The target was a TfoX N-terminal domain-containing protein from Euryarchaeota.

Target sequence: MPFYTETESQQVREKFEEIVLPWPEVTKKKMFGSPTYSARGTIFAMLVNGGIILSQLDEAQKAALLSGTDAEYFVAHGRVIKKWVLIRIQDTGEVERFIPFIEASYHRAMK

Starting antibody Fv, with the heavy chain (HC) and light chain (LC) each numbered sequentially: VH: QVKLVQSGAEVKKPGASVKVSCKASGYTITDYLTAWVRQAPGQGLEWIGEIILVPDFANYAQKFQGRATMTADTSTSTVYMELSSLRSEDTAVYYCARSEDTYLVPAVWGQGTTVTVSS VL: DIQMTQSPSSLSASVGDRVTITCQASQDISKYLNWYQQKPGKAPKLLIYYADNLQSGVPSRFSGSGSGTDYTFTISSLQPEDIATYYCQQDKGKTTTFGGGTKVEIK

Predicted structure:
């Protein structure tokens, strides 16, 4: 049960990385086979098929995404991960729509 | 170089608890799922549970809810499984296993820890 | 928990025979099913994942198929080194379950 495959998500990953890899102190690794991005050692985003997980949003930011978009809490092995919000991305153009939230997650990781 | 080394054999009396350790090397334990599986003598494989450290959660088989507890110490790269209120039917070899690189399926296994529960 | 019924519990076949093992889940597991080989005194070894994908380094005589609740594992031409017990495992839901195992022996 892979969360991420290059065959499905490569284009979104490349667009996402074009945006975030130039940011100060961003590092990349794999977790559960998913590209995972940290700032100063704190994870702020993870890529999965069909979207981007943001892990450092505050409650107001999570509420805005959950009420105003088709975002949802991430679910893994039957567990709802309330800290992680999955934003839905079907193509690379949609990544730019969420830059403010991606930046917010990054900035909290930098603190 | 990826390796899981488990603690040694244990002999316990009914009613006691046992805590088995699983020391990982060659990888970072927060990047993978760790599962616990046991096998009683002459029997099949039985899943006990799994733990993910980031995000922090554990799933247990219904049979082990309330008796099994999995924990980890990232500073020593070690995952633990504790089973309480031991009974003779808990006599088994206990395995830890790390997930495969791209799938959450047990793929890299420890050598096993024999736990014997007898009066 | 999702129950897995694996059959047969044991079988005996000749070298070169086609061997088939089945697993039936108590509910749809959407191909979240894996196959393991275990030799005496050893930890299990993953052979097949997601119903029909061969793990790297595993001989091509091993294969899997199925969907929904019904899954099949096949050894196309049994070899002496394939003497082992084989287990299916579902990982669809919150919990994981193994089948009861199939002991494969050579006549």
């Amino acid at each position: 049960m892979p969360f991420y495959t290059e065959t499905e998500s490569q284009q979104v990953r490349e667009k996402f990385e074009e945006i975030v890899l130039p940011w100060p102190e961003v590092t990349k690794k794999k977790m559960f086979g998913s590209p995972t991005y940290s700032a100063r050692g704190t994870i702020f985003a993870m890529l999965v098929n069909g979207g981007i997980i943001l892990s450092q949003l505050d409650e107001a930011q999570k509420a805005a995404l959950l009420s105003g978009t088709d975002a949802e809490y991430f679910v893994a092995h039957g567990r709802v991960i309330k800290k992680w919000v999955l934003i839905r991305i079907q193509d690379t153009g949609e990544v730019e729509r969420f830059i403010p939230f991606i930046e917010a997650s990054y900035h909290r990781a930098m603190k | 170089q990826v390796k899981l080394v488990q603690s040694g054999a244990e002999v316990k009396k009914p009613g006691a608890s046992v805590k088995v350790s699983c020391k990982a090397s060659g990888y970072t334990i927060t990047d993978y799922l760790t599962a616990w599986v046991r096998q009683a003598p002459g029997q099949g494989l039985e899943w006990i549970g799994e733990i993910i450290l980031v995000p922090d959660f554990a799933n247990y088989a219904q049979k082990f809810q309330g008796r099994a507890t999995m924990t980890a110490d990232t500073s020593t790269s070690t995952v633990y499984m504790e089973l309480s209120s031991l009974r003779s039917e808990d006599t088994a070899v206990y395995y830890c296993a790390r997930s495969e690189d791209t799938y959450l399926v047990p793929a890299v296994w420890g050598q096993g820890t024999t736990v014997t529960v007898s009066s | 928990d999702i129950q897995m019924t694996q059959s047969p519990s044991s079988l005996s076949a000749s070298v070169g025979d086609r061997v088939t093992i089945t697993c039936q889940a108590s509910q749809d597991i959407s191909k979240y099913l894996n196959w393991y080989q275990q030799k005496p005194g050893k930890a299990p070894k993953l052979l097949i994942y997601y119903a029909d994908n061969l793990q790297s380094g595993v001989p091509s005589r091993f294969s899997g198929s199925g969907s929904g609740t019904d899954y099949t594992f096949t050894i196309s031409s049994l070899q002496p080194e394939d003497i082992a017990t084989y287990y299916c495992q579902q990982d669809k839901g919150k919990t994981t379950t193994f089948g009861g195992g199939t002991k494969v022996e050579i006549k």

Nothing here comes from a binding measurement; every structure and outcome was predicted.

The first step, HC E50L, was expected to hurt binding severely. In CDR-H2, HC Glu50 had rested against target His77 and formed a hydrogen bond with it. A leucine side chain cannot make that bond, which may explain the loss, although the variant could not be placed reliably on the target. The starting design remained the parent sequence, the one on which the next step was built.

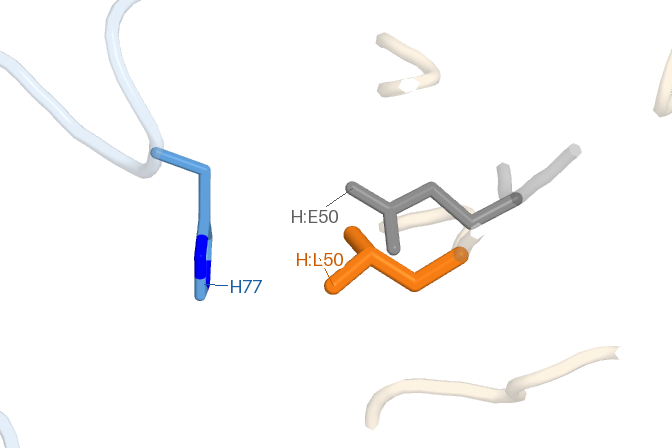
HC E50L beside target His77, with the old side chain in gray, the new one in orange and the target in blue. In every panel, a dashed line is a polar contact in that particular model; only those that persist from model to model count as bonds in the text.

HC Y32H, in CDR-H1, left the antibody less likely to bind, by the model. Tyrosine and histidine alike only grazed target Phe32, but HC Tyr103 lost its contact with target Met1. The effect may therefore have been indirect, with the tyrosine supporting the neighbouring loops. The substitution was discarded.

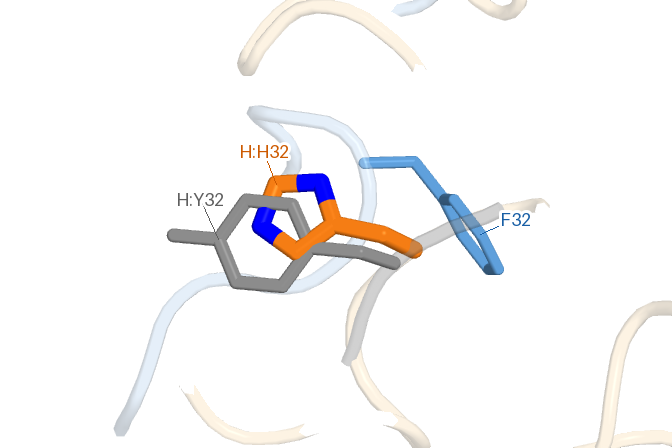
HC Y32H next to target Phe32.

Together, HC D31K, Y32I and D101M were expected to hurt greatly, and none was kept. HC Asp31 had formed a salt bridge with target Lys29 and lain against target Met31, while HC Asp101 in CDR-H3 had bonded to target Gly33 backbone to backbone. No dependable complex emerged for the variant. A lysine facing target Lys29 would plausibly turn attraction into repulsion, but its effect could not be separated from the other substitutions.

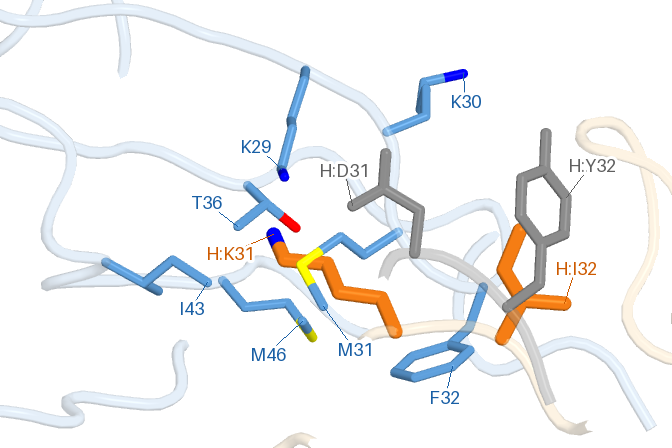
HC D31K and Y32I overlaid on the earlier pose, with target residues including Lys29, Met31 and Phe32.

The CDR-H3 substitution HC E100S was expected to help. Neither glutamate nor serine made a lasting contact with the target, so the contacts did not explain the gain. Removing a charge or shortening the side chain might have suited the conformation of the loop. This variant became the parent sequence.

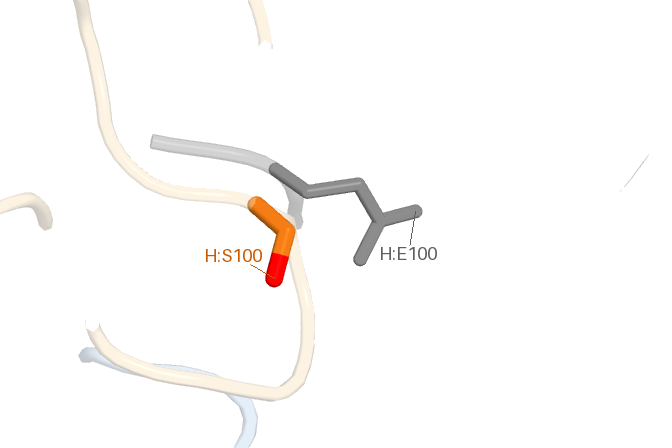
HC E100S, with no target residue near enough to be drawn.

With HC Y32W, T102K and Y103F, the design was far less likely to bind, by the model, and had no reliable placement. HC Tyr103 had lain against target Met1 and Pro2 and hydrogen-bonded to the backbone of that methionine. HC Tyr32 and Thr102 had only brushed the target, both near its Phe32. Loss of the tyrosine hydroxyl, or crowding by the larger tryptophan and lysine, could have been responsible. The parent sequence stood.

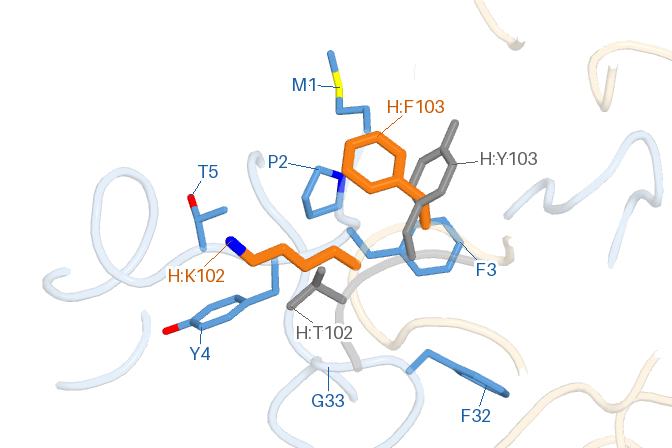
HC Y103F and T102K superimposed on the earlier pose, near target Met1, Pro2, Phe3, Phe32 and Gly33.

The next step paired HC P55A with LC T96V and was expected to help greatly. In CDR-H2, HC Ala55 sat against target Ile81 and Trp84 as the proline had. In CDR-L3, LC Val96 lightly touched target Arg79, where the threonine had made no steady contact.

The larger changes lay nearby. HC Glu50 exchanged its hydrogen bond to target His77 for a salt bridge with target Arg79, and HC Val54 gained a backbone hydrogen bond to target Lys83 and contact with target Trp84. HC Asp31 gave up its packing against target Lys29 and its backbone bond to target Phe32. Replacing a rigid proline may have let CDR-H2 settle against the target loop, though neither substitution was tested alone. Both entered the parent sequence.

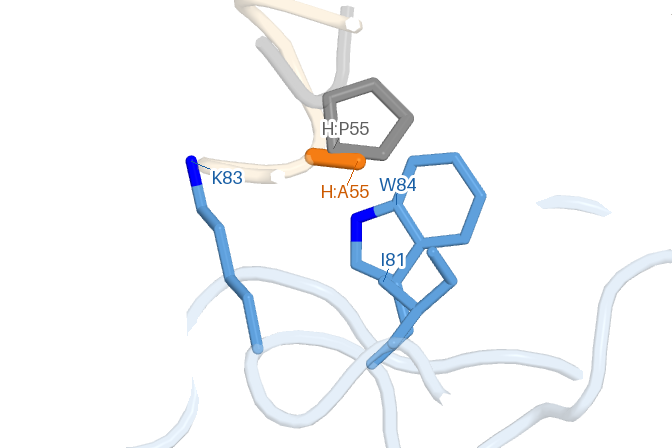
HC P55A with target Ile81, Lys83 and Trp84.

By the model, HC D31G made binding less likely. The aspartate had paired with target Lys29 and rested on target Met31, both in a strand, whereas glycine merely skimmed target Met31 and Phe32. This single substitution suggested that an acidic side chain opposite the lysine was useful, although glycine may also have loosened CDR-H1. The aspartate was retained.

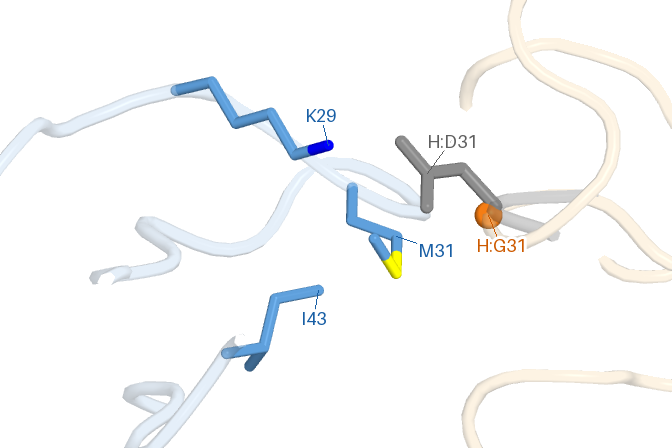
HC D31G facing target Lys29, Met31 and Ile43.

Combining HC F57A and D101N with LC Y32K was expected to hurt badly. Alanine lost the contacts that HC Phe57 had made with target Arg79 and Ile81, and lysine lost that of LC Tyr32, in CDR-L1, with target His77. HC Asn101 still made a backbone bond, now to target Gly33 instead of Phe32. HC Glu50 also left target Arg79 and returned to target His77. Removing aromatic surface from this target loop was a plausible cause, and the set was dropped.

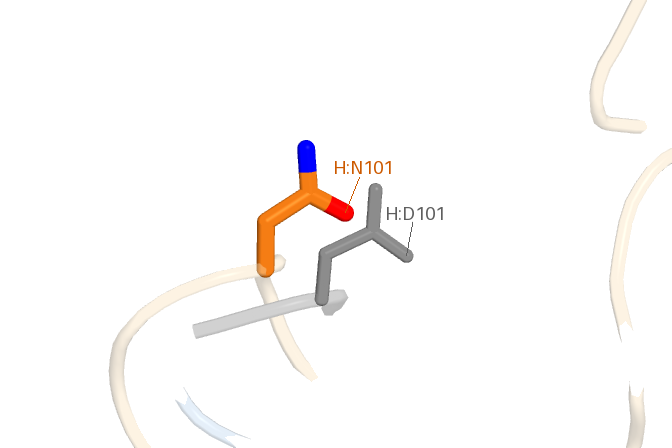
HC D101N, with no target residue within drawing distance.

A variant carrying HC I52G and D101Y was much less likely to bind, by the model. Glycine lost the light contacts of HC Ile52 with target Phe32 and Arg79. HC Tyr101 lay against target Ile81 and Trp84, whereas the aspartate had bonded to the backbone of target Phe32. The antibody shifted as a whole, taking HC Asp31 from target Lys29 and Met31 to target Ile43. The new contacts apparently did not make up for the old arrangement, and the parent sequence was unchanged.

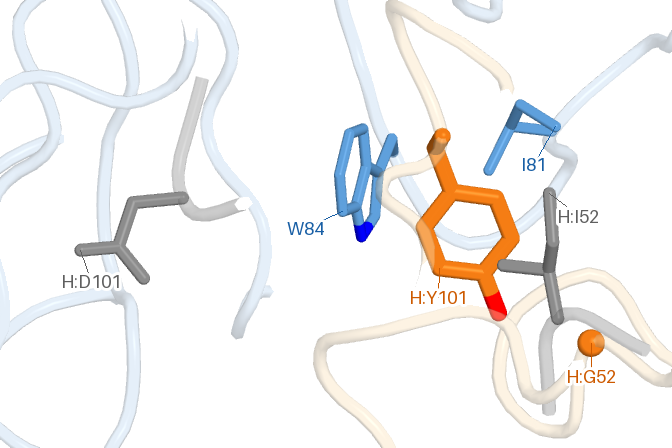
HC D101Y and I52G with target Ile81 and Trp84, the old binder overlaid on the new pose.

HC T102D with L104F was expected to make little difference. HC Asp102 kept the threonine's contact with target Gly33, and HC Phe104 met target Phe3, Phe32, Ala76 and Arg79 just as the leucine had. Elsewhere, HC Val54 lost contact with target Trp84. The largely nonpolar patch seemed able to accept either hydrophobic side chain, at least in this pairing. With no gain, neither substitution was carried forward.

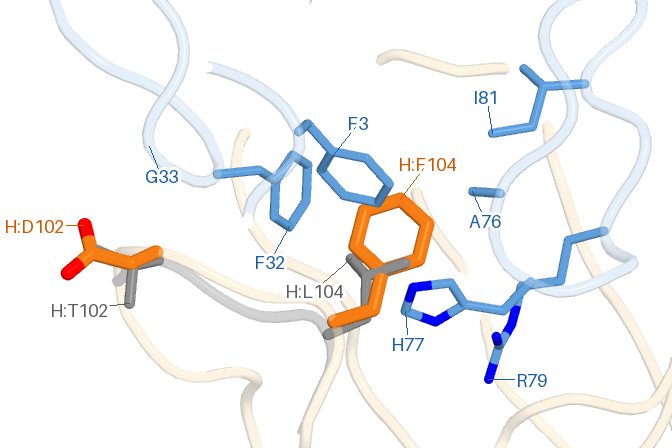
HC L104F and T102D among target residues including Phe3, Phe32, Gly33, Ala76 and Arg79.

Introducing HC D31L, D56Q and L104Y made binding far less likely, by the model. HC Leu31 still touched target Lys29 and Met31, and HC Gln56 still touched target Lys83, but the salt bridges from the aspartates to those lysines were gone. HC Tyr104 stayed on the nonpolar patch, meeting target His77 in place of Arg79. The result suggested that touching the lysines was no substitute for pairing with their charges, though the added tyrosine hydroxyl may also have carried a cost. The substitutions were set aside.

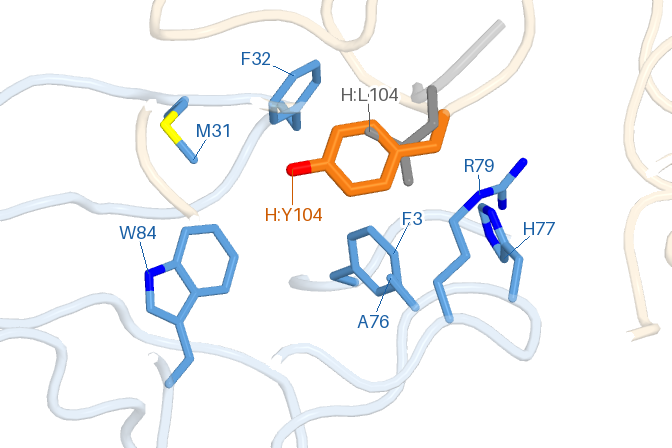
HC L104Y with target residues including Phe3, Phe32, Ala76, His77 and Arg79.

The pair HC Y32E and S99Q was expected to hurt and was not adopted. HC Glu32 remained at the fringe of target Phe32, while HC Gln99 in CDR-H3 pressed against that ring more fully than the serine had. HC Leu33 gained contact with target Arg79. However, HC Asp101 lost its backbone bond to target Phe32, and HC Thr102 came away from target Gly33. The longer glutamine may have gained its contact by displacing the rest of its loop.

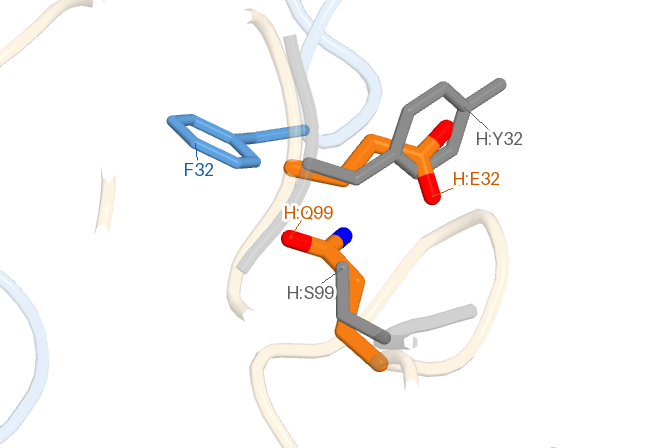
HC S99Q and Y32E around target Phe32.

HC Y103D, made alongside LC D91Q and G93S, left the antibody more likely to bind, by the model. HC Tyr103 had lain on target Met1 and Pro2, whereas the aspartate contacted target His77 and hydrogen-bonded to it. In CDR-L3, LC Gln91 only brushed target His77 and Arg79, like its predecessor, and LC Ser93 now did the same.

Further contacts formed between HC Ile52 and target Phe32, HC Leu104 and target His77, and LC Lys94 and target Arg79. A carboxylate is a good partner for histidine and may have drawn CDR-H3 toward this target loop, but no substitution could be credited individually. All three joined the parent sequence.

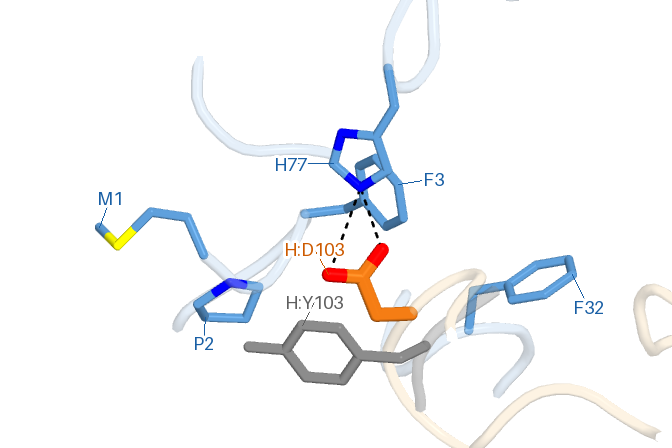
HC Y103D with target Met1, Pro2, Phe3, Phe32 and His77.

A step comprising HC D31N, HC D103S and LC Y32R was expected to hurt. HC Asn31 kept contact with target Met31 but could not form the salt bridge to target Lys29. HC Ser103 lost the bond to target His77, and HC Leu104 parted from target Arg79. LC Arg32 did hydrogen-bond to target His77 and reach target Met1, yet this apparently fell short of replacing what the aspartates had supplied. The parent sequence was kept.

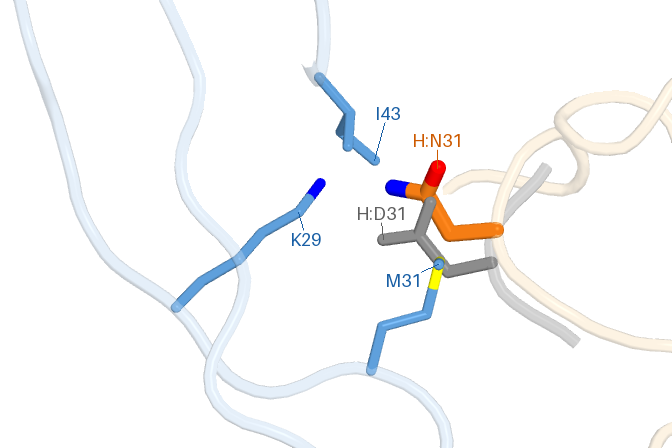
HC D31N near target Lys29, Met31 and Ile43.

Binding was less likely, by the model, after HC E50S. The glutamate had lain against target Arg79 in a salt bridge, and the short, neutral serine scarcely reached it. HC Leu104 also lost that arginine, while HC Asp103 gained a bond to the backbone of target Met1. Taken with the earlier leucine variant, this suggested that the position called for both reach and negative charge. The glutamate stayed.

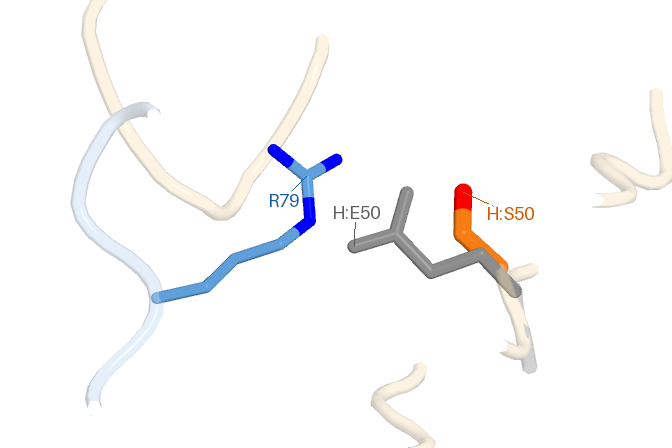
HC E50S opposite target Arg79.

HC F57L and D101L together were expected to hurt substantially. HC Leu57 only skimmed target Arg79, Val80 and Ile81, giving up the phenylalanine's closer packing. HC Leu101 found target Phe3, Phe32, Ala76 and Trp84 and made a backbone bond to target His77, but lost the aspartate's backbone bonds to target Phe32 and Gly33. The bonds from HC Asp103 to target His77 and from HC Val54 to target Lys83 also disappeared. New hydrophobic contact seemed to have come at the expense of the existing loop arrangement, and the pair was rejected.

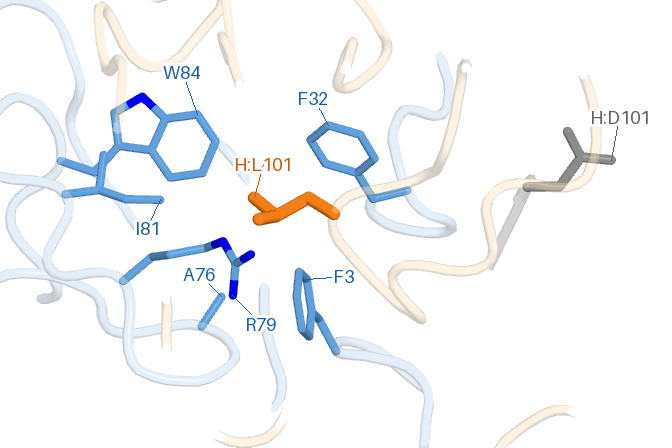
HC D101L near target Phe3, Phe32, Ala76 and Trp84, with the old binder superimposed on the new pose.

By the model, HC A55P with LC S93Y made the design far less likely to bind. Local contacts changed little: HC Pro55 still met target Ile81 and Trp84, and LC Tyr93 only grazed target His77 and Arg79. However, HC Val54 lost its backbone bond to target Lys83 and its contact with target Met31, and HC Ile52 lost target Phe32. That backbone bond had appeared when the proline was removed, supporting the inference that proline constrained CDR-H2 unfavorably, although both steps included an LC substitution. Neither change was kept.

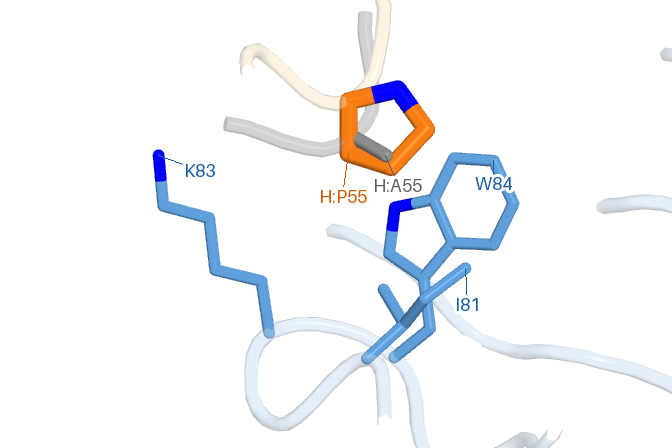
HC A55P with target Ile81, Lys83 and Trp84.

The combination of HC A55G, HC F57M and LC Y32H was expected to hurt greatly and was discarded. HC Met57 preserved contact with target Arg79 and Ile81, as LC His32 did with target His77, but HC Gly55 barely reached target Ile81 and Trp84. Target Lys83 lost its bond to HC Val54 and its packing with HC Asp56, and HC Ile52 again left target Phe32. Glycine may have offered too little surface and too much flexibility, though the other substitutions could have contributed.

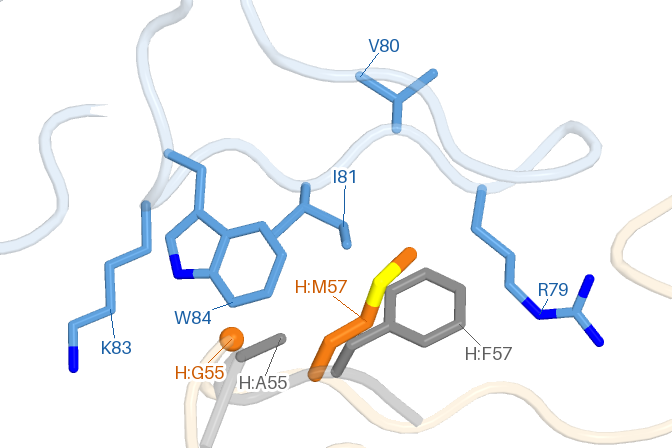
HC F57M and A55G beside target Arg79, Val80, Ile81, Lys83 and Trp84.

The best design overall carried HC P55A, E100S and Y103D with LC D91Q, G93S and T96V. By the model, it was far more likely to bind than the starting antibody, and its interface was predicted with confidence.

Final sequence: VH: QVKLVQSGAEVKKPGASVKVSCKASGYTITDYLTAWVRQAPGQGLEWIGEIILVADFANYAQKFQGRATMTADTSTSTVYMELSSLRSEDTAVYYCARSSDTDLVPAVWGQGTTVTVSS VL: DIQMTQSPSSLSASVGDRVTITCQASQDISKYLNWYQQKPGKAPKLLIYYADNLQSGVPSRFSGSGSGTDYTFTISSLQPEDIATYYCQQQKSKTVTFGGGTKVEIK

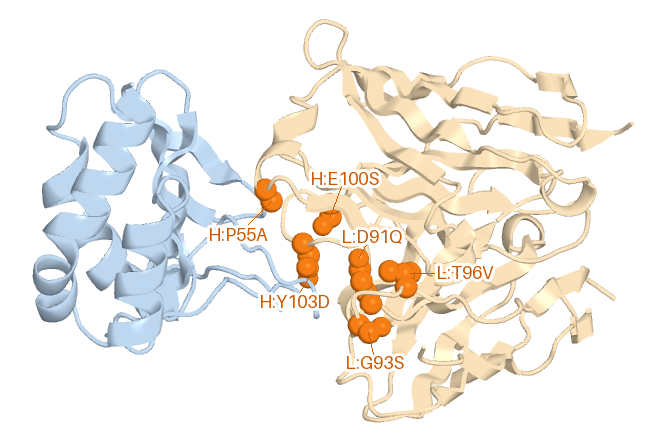
The whole final complex, with the target in pale blue, the binder in pale orange and side chains that differ from the start as orange spheres.

The predictions favored a binder that held the target's Lys29 to Gly33 segment and its Ala76 to Trp84 region together, mainly through the HC. Acidic side chains suited the polar sites: HC Asp31 opposite target Lys29, HC Glu50 opposite target Arg79, HC Asp56 opposite target Lys83 and HC Asp103 beside target His77. Single substitutions supported the first two, while the others rested on combined changes.

At the remaining sites, the predictions favored hydrophobic HC Ile52 and Val54 against target Phe32, Met31 and Trp84, a small alanine at HC 55, and aromatic rings at HC 57 and LC 32. Leucine suited HC 104, where phenylalanine appeared tolerable. HC Asp101 supplied backbone bonds to target Phe32 and Gly33. Tyrosine at HC 32 and serine at HC 100 were preferred despite making little or no direct contact.

The changes to avoid, by the model, were those that removed the salt bridges. Combinations that put proline or glycine at HC 55, replaced HC Phe57 or placed a large hydrophobic residue at HC 101 were also disfavored, even when they created new contacts.